Client: The target is a RidA family protein from Bacillaceae, with this sequence: MKKEILTQNAPQPTGPYSQGLEADGFIFVSGQDGVHPNGELAGDSITEQTIACLKNIEQILKKAGAGLNDIVHMTCHLADLSKDNVYAFNQVYAAYFENVDSKPARITVGSVLMETSVEITAIAYRKKE

The starting design is a 63-residue minibinder: VFVRDPRGRRIPLFLDRDKAGNPEVVVLRRDDDGDAQMETKVFDPETDDPRAIYEEALRRLLA

Modelled complex:
Amino acid sequence: MKKEILTQNAPQPTGPYSQGLEADGFIFVSGQDGVHPNGELAGDSITEQTIACLKNIEQILKKAGAGLNDIVHMTCHLADLSKDNVYAFNQVYAAYFENVDSKPARITVGSVLMETSVEITAIAYRKKE
Amino acid sequence: VFVRDPRGRRIPLFLDRDKAGNPEVVVLRRDDDGDAQMETKVFDPETDDPRAIYEEALRRLLA
């Protein structure tokens, strides 16, 4: 059975999708971008937007009783996949996940994004048994 | 780059630029509830002392 996850500490859905969904120990976090919970851009730089994006994911997981250590996969979309942007993104990412024992599996790709520099979806897993 | 709070915890600092190209410092820390918090301080190199602005941003985050 699917269970919707919705927190005020992350941006509200702006379309026909759930903020997050939990099923049988798996947690699916919809694509989060570099905005604050009120929907405003977190800053002009990929550094600021990546921090906000990861915070949004973490807050959605927290609502489901999960955390960064439960993430199994991250799909990372960068609007500009230049070497400088990938470097800045990874600096933030590495710092954010510094204390996570097993880092998530990950892909990083360039994508056409409408208004933000970064968008990430996450899959987490918590064994209930 | 990082600094340490009084308890020895690492606080990452990121040197970056705003849209106009002005230097900025972005700080990532955890509050008492464990939630990530971000603060950004932008310099105007023509009127600001970058060293003083950087040190003040660090003091506010470490207070």

Where do they meet?

Consultant: The structures and binding effects here all come from prediction, with no laboratory measurement behind them. The binder lays its strands across target helices and neighboring loops. Binder Phe14, Val26, Leu28 and Met38 cover a largely nonpolar patch around target Thr47, Ile51, Val92 and Tyr96. At the rim, binder Arg10, Arg30 and Asp35 form salt bridges with target Glu98, Glu58 and Lys62, respectively.

Client: Each mutant alters the binder and is compared with the incumbent, the best design so far. What about E24Y, R30Q and A36Y together?

Consultant: Glu24 sits near the like charge of target Glu48, Arg30 pairs with Glu58, and Ala36 touches target Lys55 and Tyr96. The modelled interface deteriorates. Tyr24 and Tyr36 make new hydrogen bonds, but Gln30 has no lasting partner, and binder Val26 and Leu28 lose packing. Those losses may outweigh the gains.

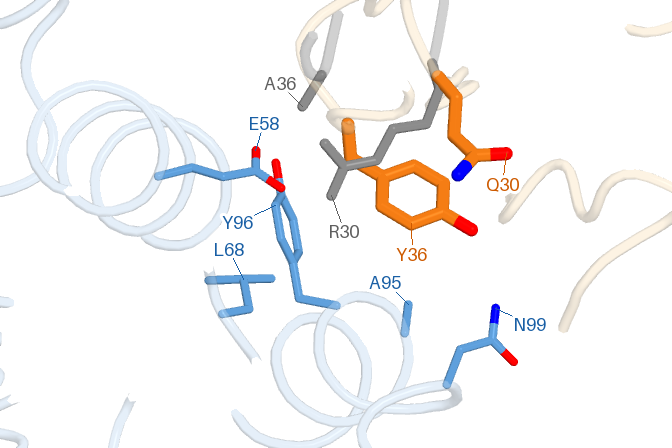
A36Y and R30Q near target Glu58 and Tyr96, with old side chains gray, new ones orange and target residues blue. Here and below, any dashes link polar atoms that lie close in one sampled model; the discussion ignores those that don't recur across predictions.

Client: And E24I alone, on the third strand?

Consultant: Again the starting point is Glu24 beside target Glu48. Predicted affinity increases, and this mutant becomes the incumbent. Ile24 only grazes target Ser45 and Glu48, so the likely benefit is relief from charge repulsion. Binder Asp16 also trades its hydrogen bond to target Ser45 for one to the backbone of Thr47.

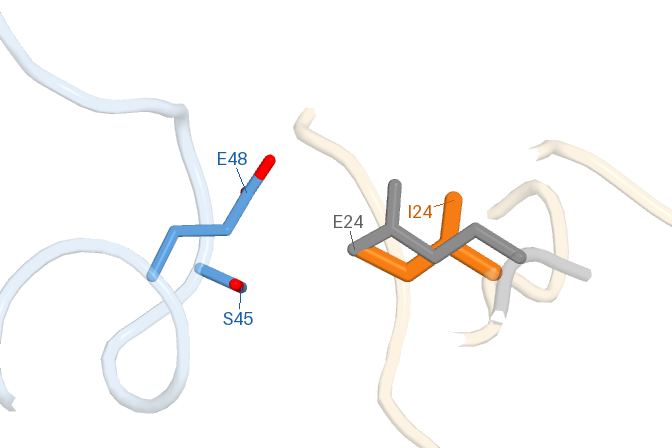
E24I beside target Ser45 and Glu48.

Client: How do R10K, D16V and R30K fare?

Consultant: The arginines pair with target Glu98 and Glu58, while Asp16 hydrogen-bonds to target Thr47. The combination is disfavored by the calculation. Both lysines keep the salt bridges, but Val16 offers only packing, and binder Thr40 loses its hydrogen bond to target Glu48. The missing polar contacts are a plausible cause.

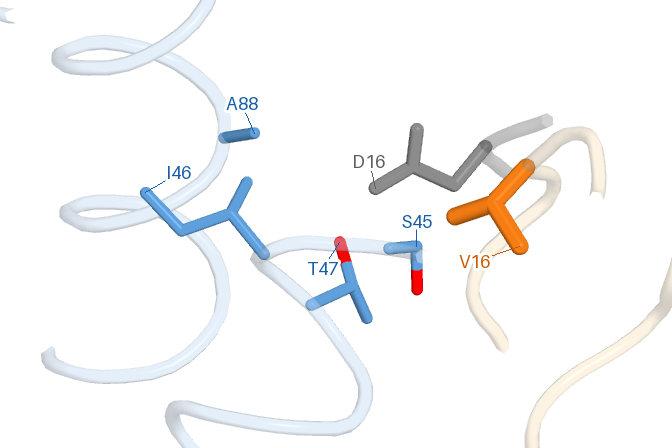
D16V near target Ser45 and Thr47.

Client: What happens with F14L, D18G and I24D?

Consultant: Phe14, on the second strand, packs against target Thr47, Ile51, Gln91, Val92 and Ala95. Asp18 brushes target Asp44, and Ile24 brushes Ser45 and Glu48. Predicted affinity decreases sharply. No reliable binding pose emerges, so the new contacts are unknown. Shrinking the central side chain and restoring an acid near Glu48 could both contribute.

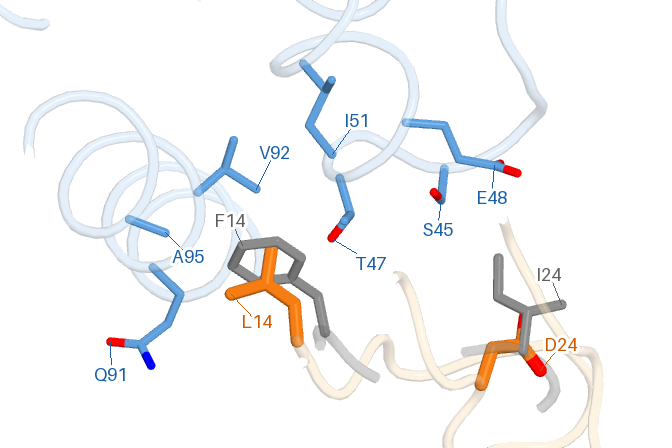
F14L and I24D with target residues including Glu48, Ile51 and Val92.

Client: Take D16E, R17L and L28F.

Consultant: Asp16 bonds to both the side chain and backbone of target Thr47, Arg17 skims Ser45, and Leu28 rests on target Ile51 and Tyr96. This set is expected to hurt badly. Glu16 lacks the backbone bond, and although Phe28 keeps the same partners, binder Phe14 loses Ile51 and Ala95. The larger residues may disturb a close fit.

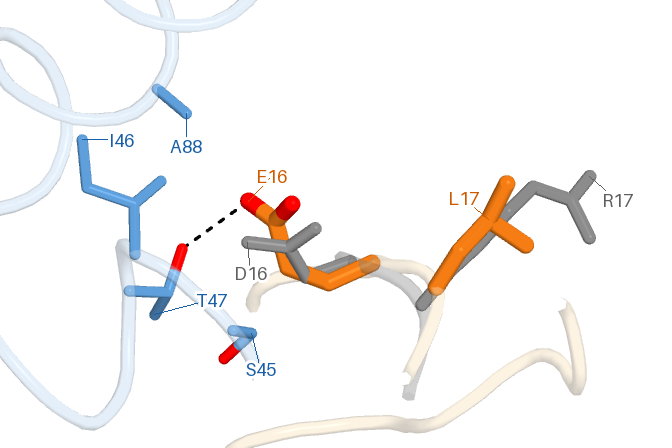
D16E and R17L near target Ser45 and Thr47.

Client: What does D18R do?

Consultant: Asp18, on the second strand, makes only glancing contact with target Asp44. With arginine, the modelled interface deteriorates. Arg18 packs on Asp44 without forming a salt bridge, while binder Lys19 loses its packing and backbone hydrogen bond there. It seems to displace a useful neighbor.

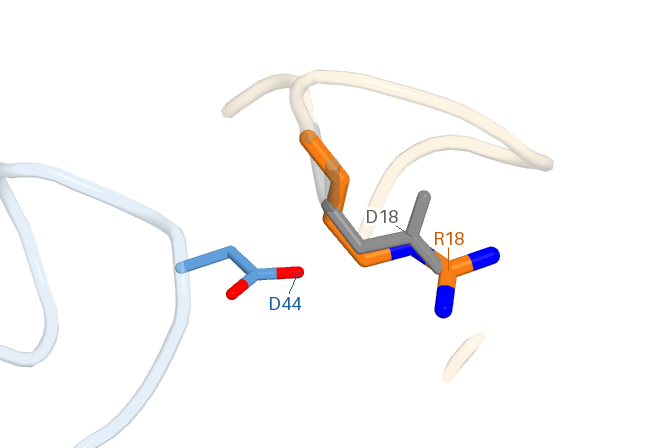
D18R beside target Asp44.

Client: Suppose the substitutions are L15M, D18F and R30Y.

Consultant: Leu15 and Asp18 lightly touch target Thr47 and Asp44, and Arg30 pairs with target Glu58. The calculation strongly disfavors this mutant and gives no trustworthy pose. Tyrosine cannot supply the positive charge of Arg30, which is one possible reason, but the three effects cannot be separated.

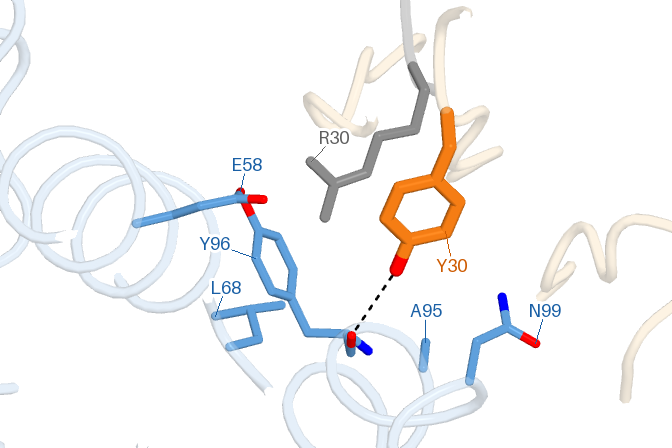
R30Y near target Glu58, Leu68 and Tyr96.

Client: Does F2Y matter?

Consultant: Phe2, on the first strand, has no persistent contact with the target. Predicted affinity is essentially unchanged, so the incumbent stays. Tyr2 makes no lasting contact either, and its added hydroxyl presumably has nothing to offer the interface.

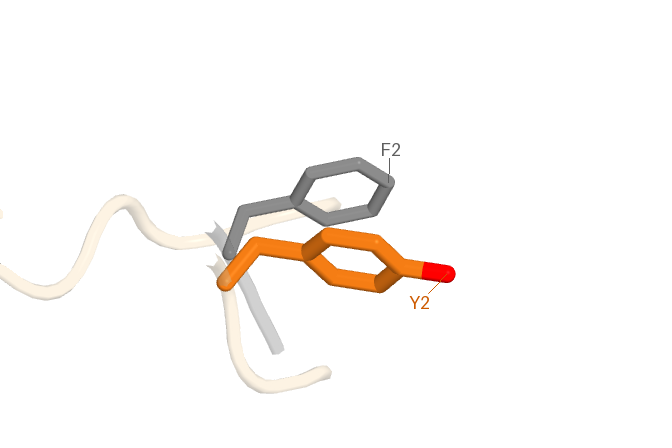
F2Y, with no target residue close enough to draw.

Client: And L58A, in the binder's helix?

Consultant: Leu58 does not engage the target. The calculation is indifferent to the substitution, and it is not kept. Ala58 also stays clear of the target, which probably explains why the smaller side chain is tolerated.

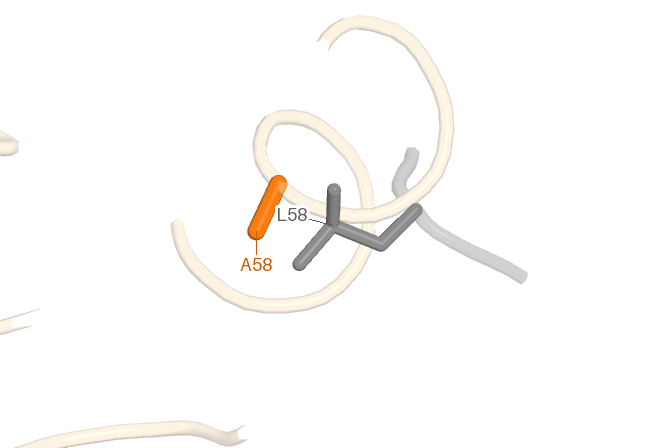
L58A, with the old binder laid onto the new pose and no target residue near enough to show.

Client: How about R10N, D18N and M38G?

Consultant: Arg10 pairs with target Glu98, Asp18 grazes Asp44, and Met38, on the fourth strand, packs against target Glu48 and Ile51. The modelled interface deteriorates severely. Asn18 keeps its light contact, but the salt bridge disappears, Gly38 scarcely reaches Ile51, and binder Phe14 loses Ile51 too. The lost charge pair and thinner packing are the likely causes.

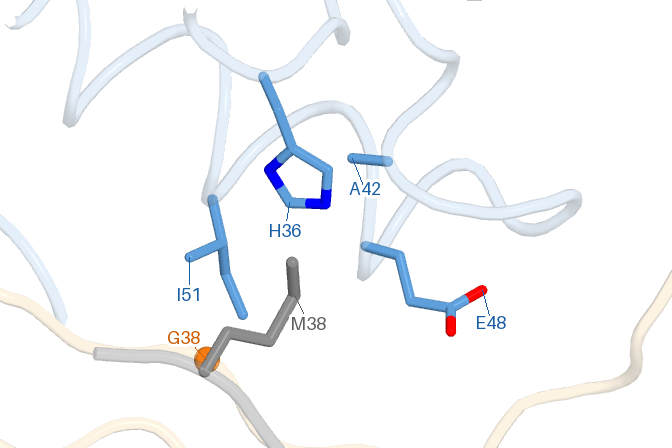
M38G near target His36, Ala42, Glu48 and Ile51.

Client: What comes of F2Y, D18N and Y54A?

Consultant: Phe2 and the helix residue Tyr54 have no stable target contacts, and Asp18 just reaches target Asp44. This combination is favored by the calculation and becomes the incumbent, carrying E24I with it. The contacts at these positions stay as they were, so they do not explain the gain. Removing a negative charge near Asp44 might help, but neither D18N nor Y54A is tested alone.

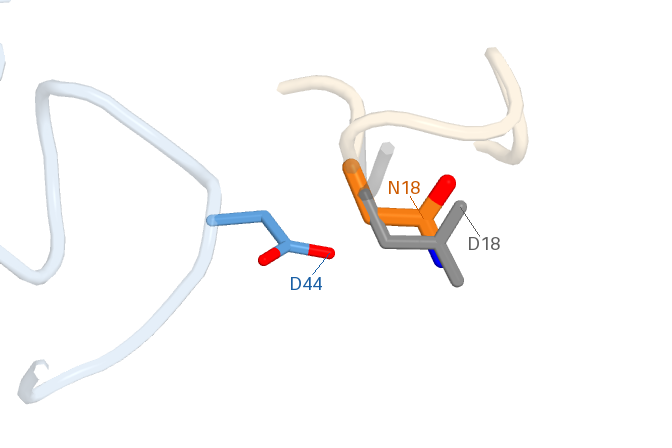
D18N beside target Asp44.

Client: What is the effect of R30S?

Consultant: Arg30 reaches from the third strand to pair with target Glu58. Predicted affinity decreases steeply. Ser30 finds no steady partner, and binder Ala36 loses its packing on target Tyr96. Since this is a single substitution, it is good evidence that the long, positively charged side chain secures this edge in the model.

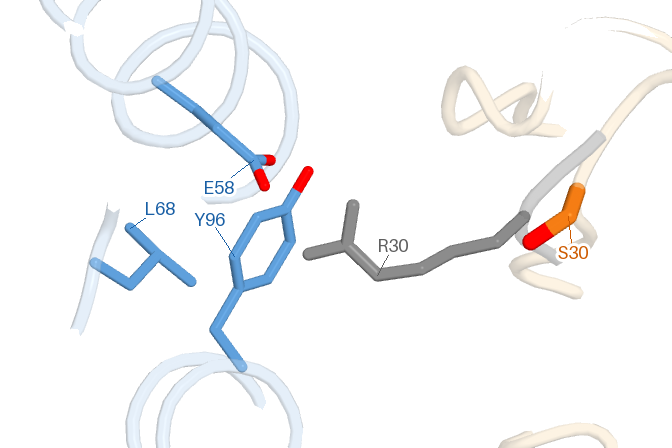
R30S near target Glu58, Leu68 and Tyr96.

Client: Consider F14M, D33A and M38V.

Consultant: Phe14 spans the central patch, the loop residue Asp33 brushes target Lys62, and Met38 now covers target Glu48, Ile51 and Ala52. Together the substitutions are expected to hurt a great deal. Met14 misses Ile51 and Ala95, Val38 retains only Ile51, and Ala33 loses touch with the target. Poorer coverage of the helices probably accounts for much of it.

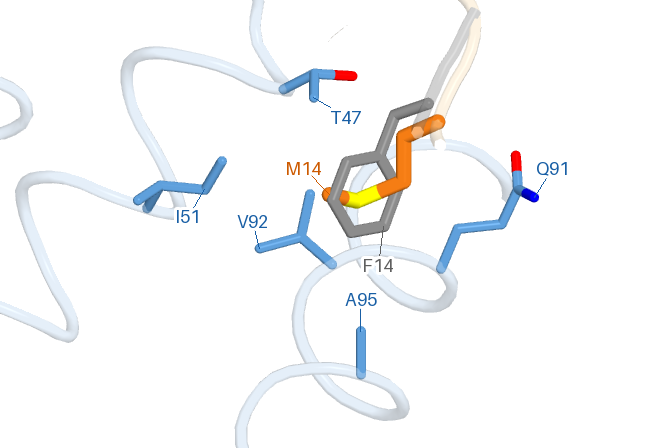
F14M among target Thr47, Ile51, Gln91, Val92 and Ala95.

Client: And F14L with N18T and K19R?

Consultant: Phe14 fills the same patch, while Asn18 grazes target Asp44 and the loop residue Lys19 packs against it. The modelled interface deteriorates. Thr18 packs on Asp44, and Arg19 makes a salt bridge and a backbone hydrogen bond to it, yet Leu14 falls short of target Ile51 and Ala95. Gains at the rim apparently fail to repay losses in the center.

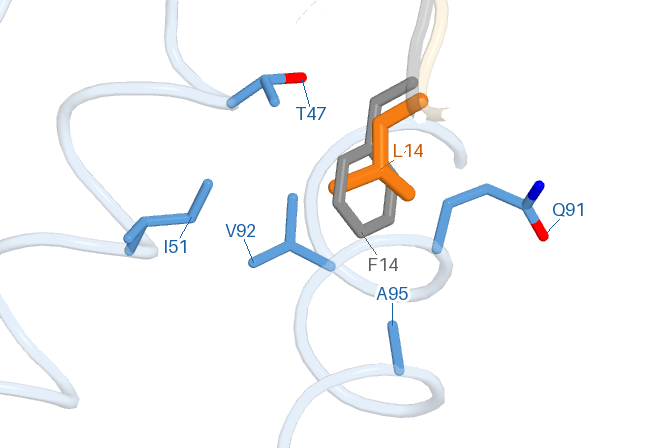
F14L facing target Thr47, Ile51, Gln91, Val92 and Ala95.

Client: What does L58A do in the present incumbent?

Consultant: Leu58 still has no regular target contact. Predicted affinity holds about level, and the incumbent stands. Ala58 makes no contact either, again suggesting that this position contributes little to the interface.

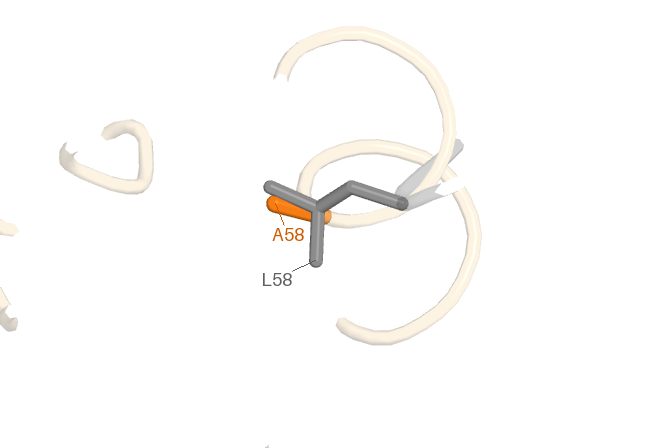
L58A, too far from the target for any of its residues to be drawn.

Client: How does D35T fare?

Consultant: Asp35, on the fourth strand, hydrogen-bonds to target Gln59 and pairs with Lys62. The modelled interface is about as good as before, and the substitution is not adopted. Thr35 only skims target Lys55, Gln59 and Lys62. The original polar contacts may be worth little because water competes for them, so salt bridges need not all count equally.

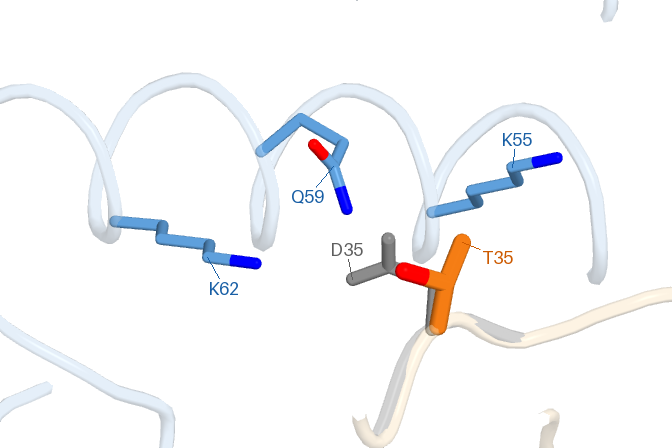
D35T near target Lys55, Gln59 and Lys62.

Client: What about F14M by itself?

Consultant: The Phe14 ring lies against target Thr47, Ile51, Gln91, Val92 and Ala95. Methionine is disfavored by the calculation. It keeps only Thr47 and Val92, and binder Ala36 loses its packing on target Lys55. A slim, flexible chain seems unable to replace the broad ring, consistent with the reduced coverage by leucine.

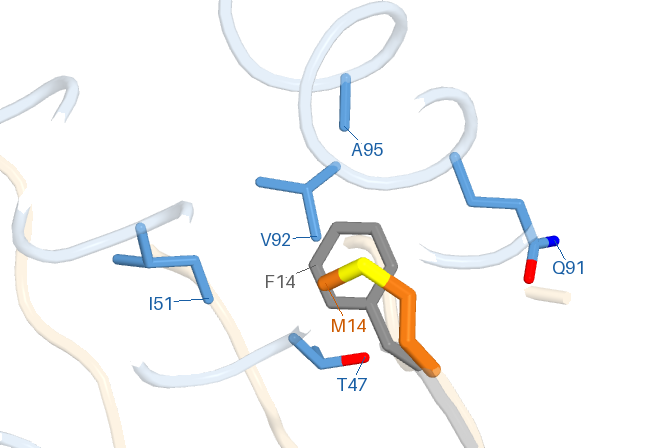
F14M against target Thr47, Ile51, Gln91, Val92 and Ala95.

Client: Which design is best overall?

Consultant: The one carrying F2Y, D18N, E24I and Y54A. Its predicted interface is confident and greatly improved over the start. Its sequence is: VYVRDPRGRRIPLFLDRNKAGNPIVVVLRRDDDGDAQMETKVFDPETDDPRAIAEEALRRLLA

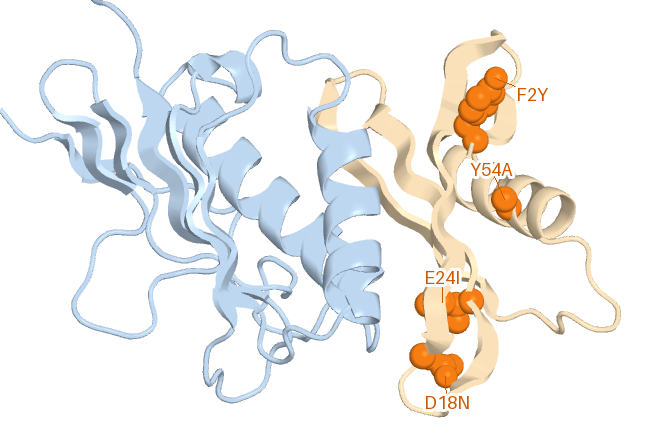
The final complex, with the target pale blue, the binder pale orange and the side chains that differ from the start as orange spheres.

Client: So what does this target want from a binder?

Consultant: The predictions favor a broad aromatic ring at binder position 14, covering the patch around target Ile51, Val92 and Ala95, and a long positive side chain at position 30, facing target Glu58. Single substitutions support both. On weaker evidence from combined substitutions, they favor keeping binder Leu28 and Met38 for packing, Asp16 for hydrogen bonds to target Thr47, and a positive residue at position 10 for target Glu98.

Near target Glu48 and Asp44, the preferred design has uncharged residues, Ile24 and Asn18. Binder positions 2, 35 and 58 tolerate the alternatives tried. The predictions argue against an acid at position 24, arginine at 18, removing the charge at 30, and giving up central packing for extra contacts at the rim.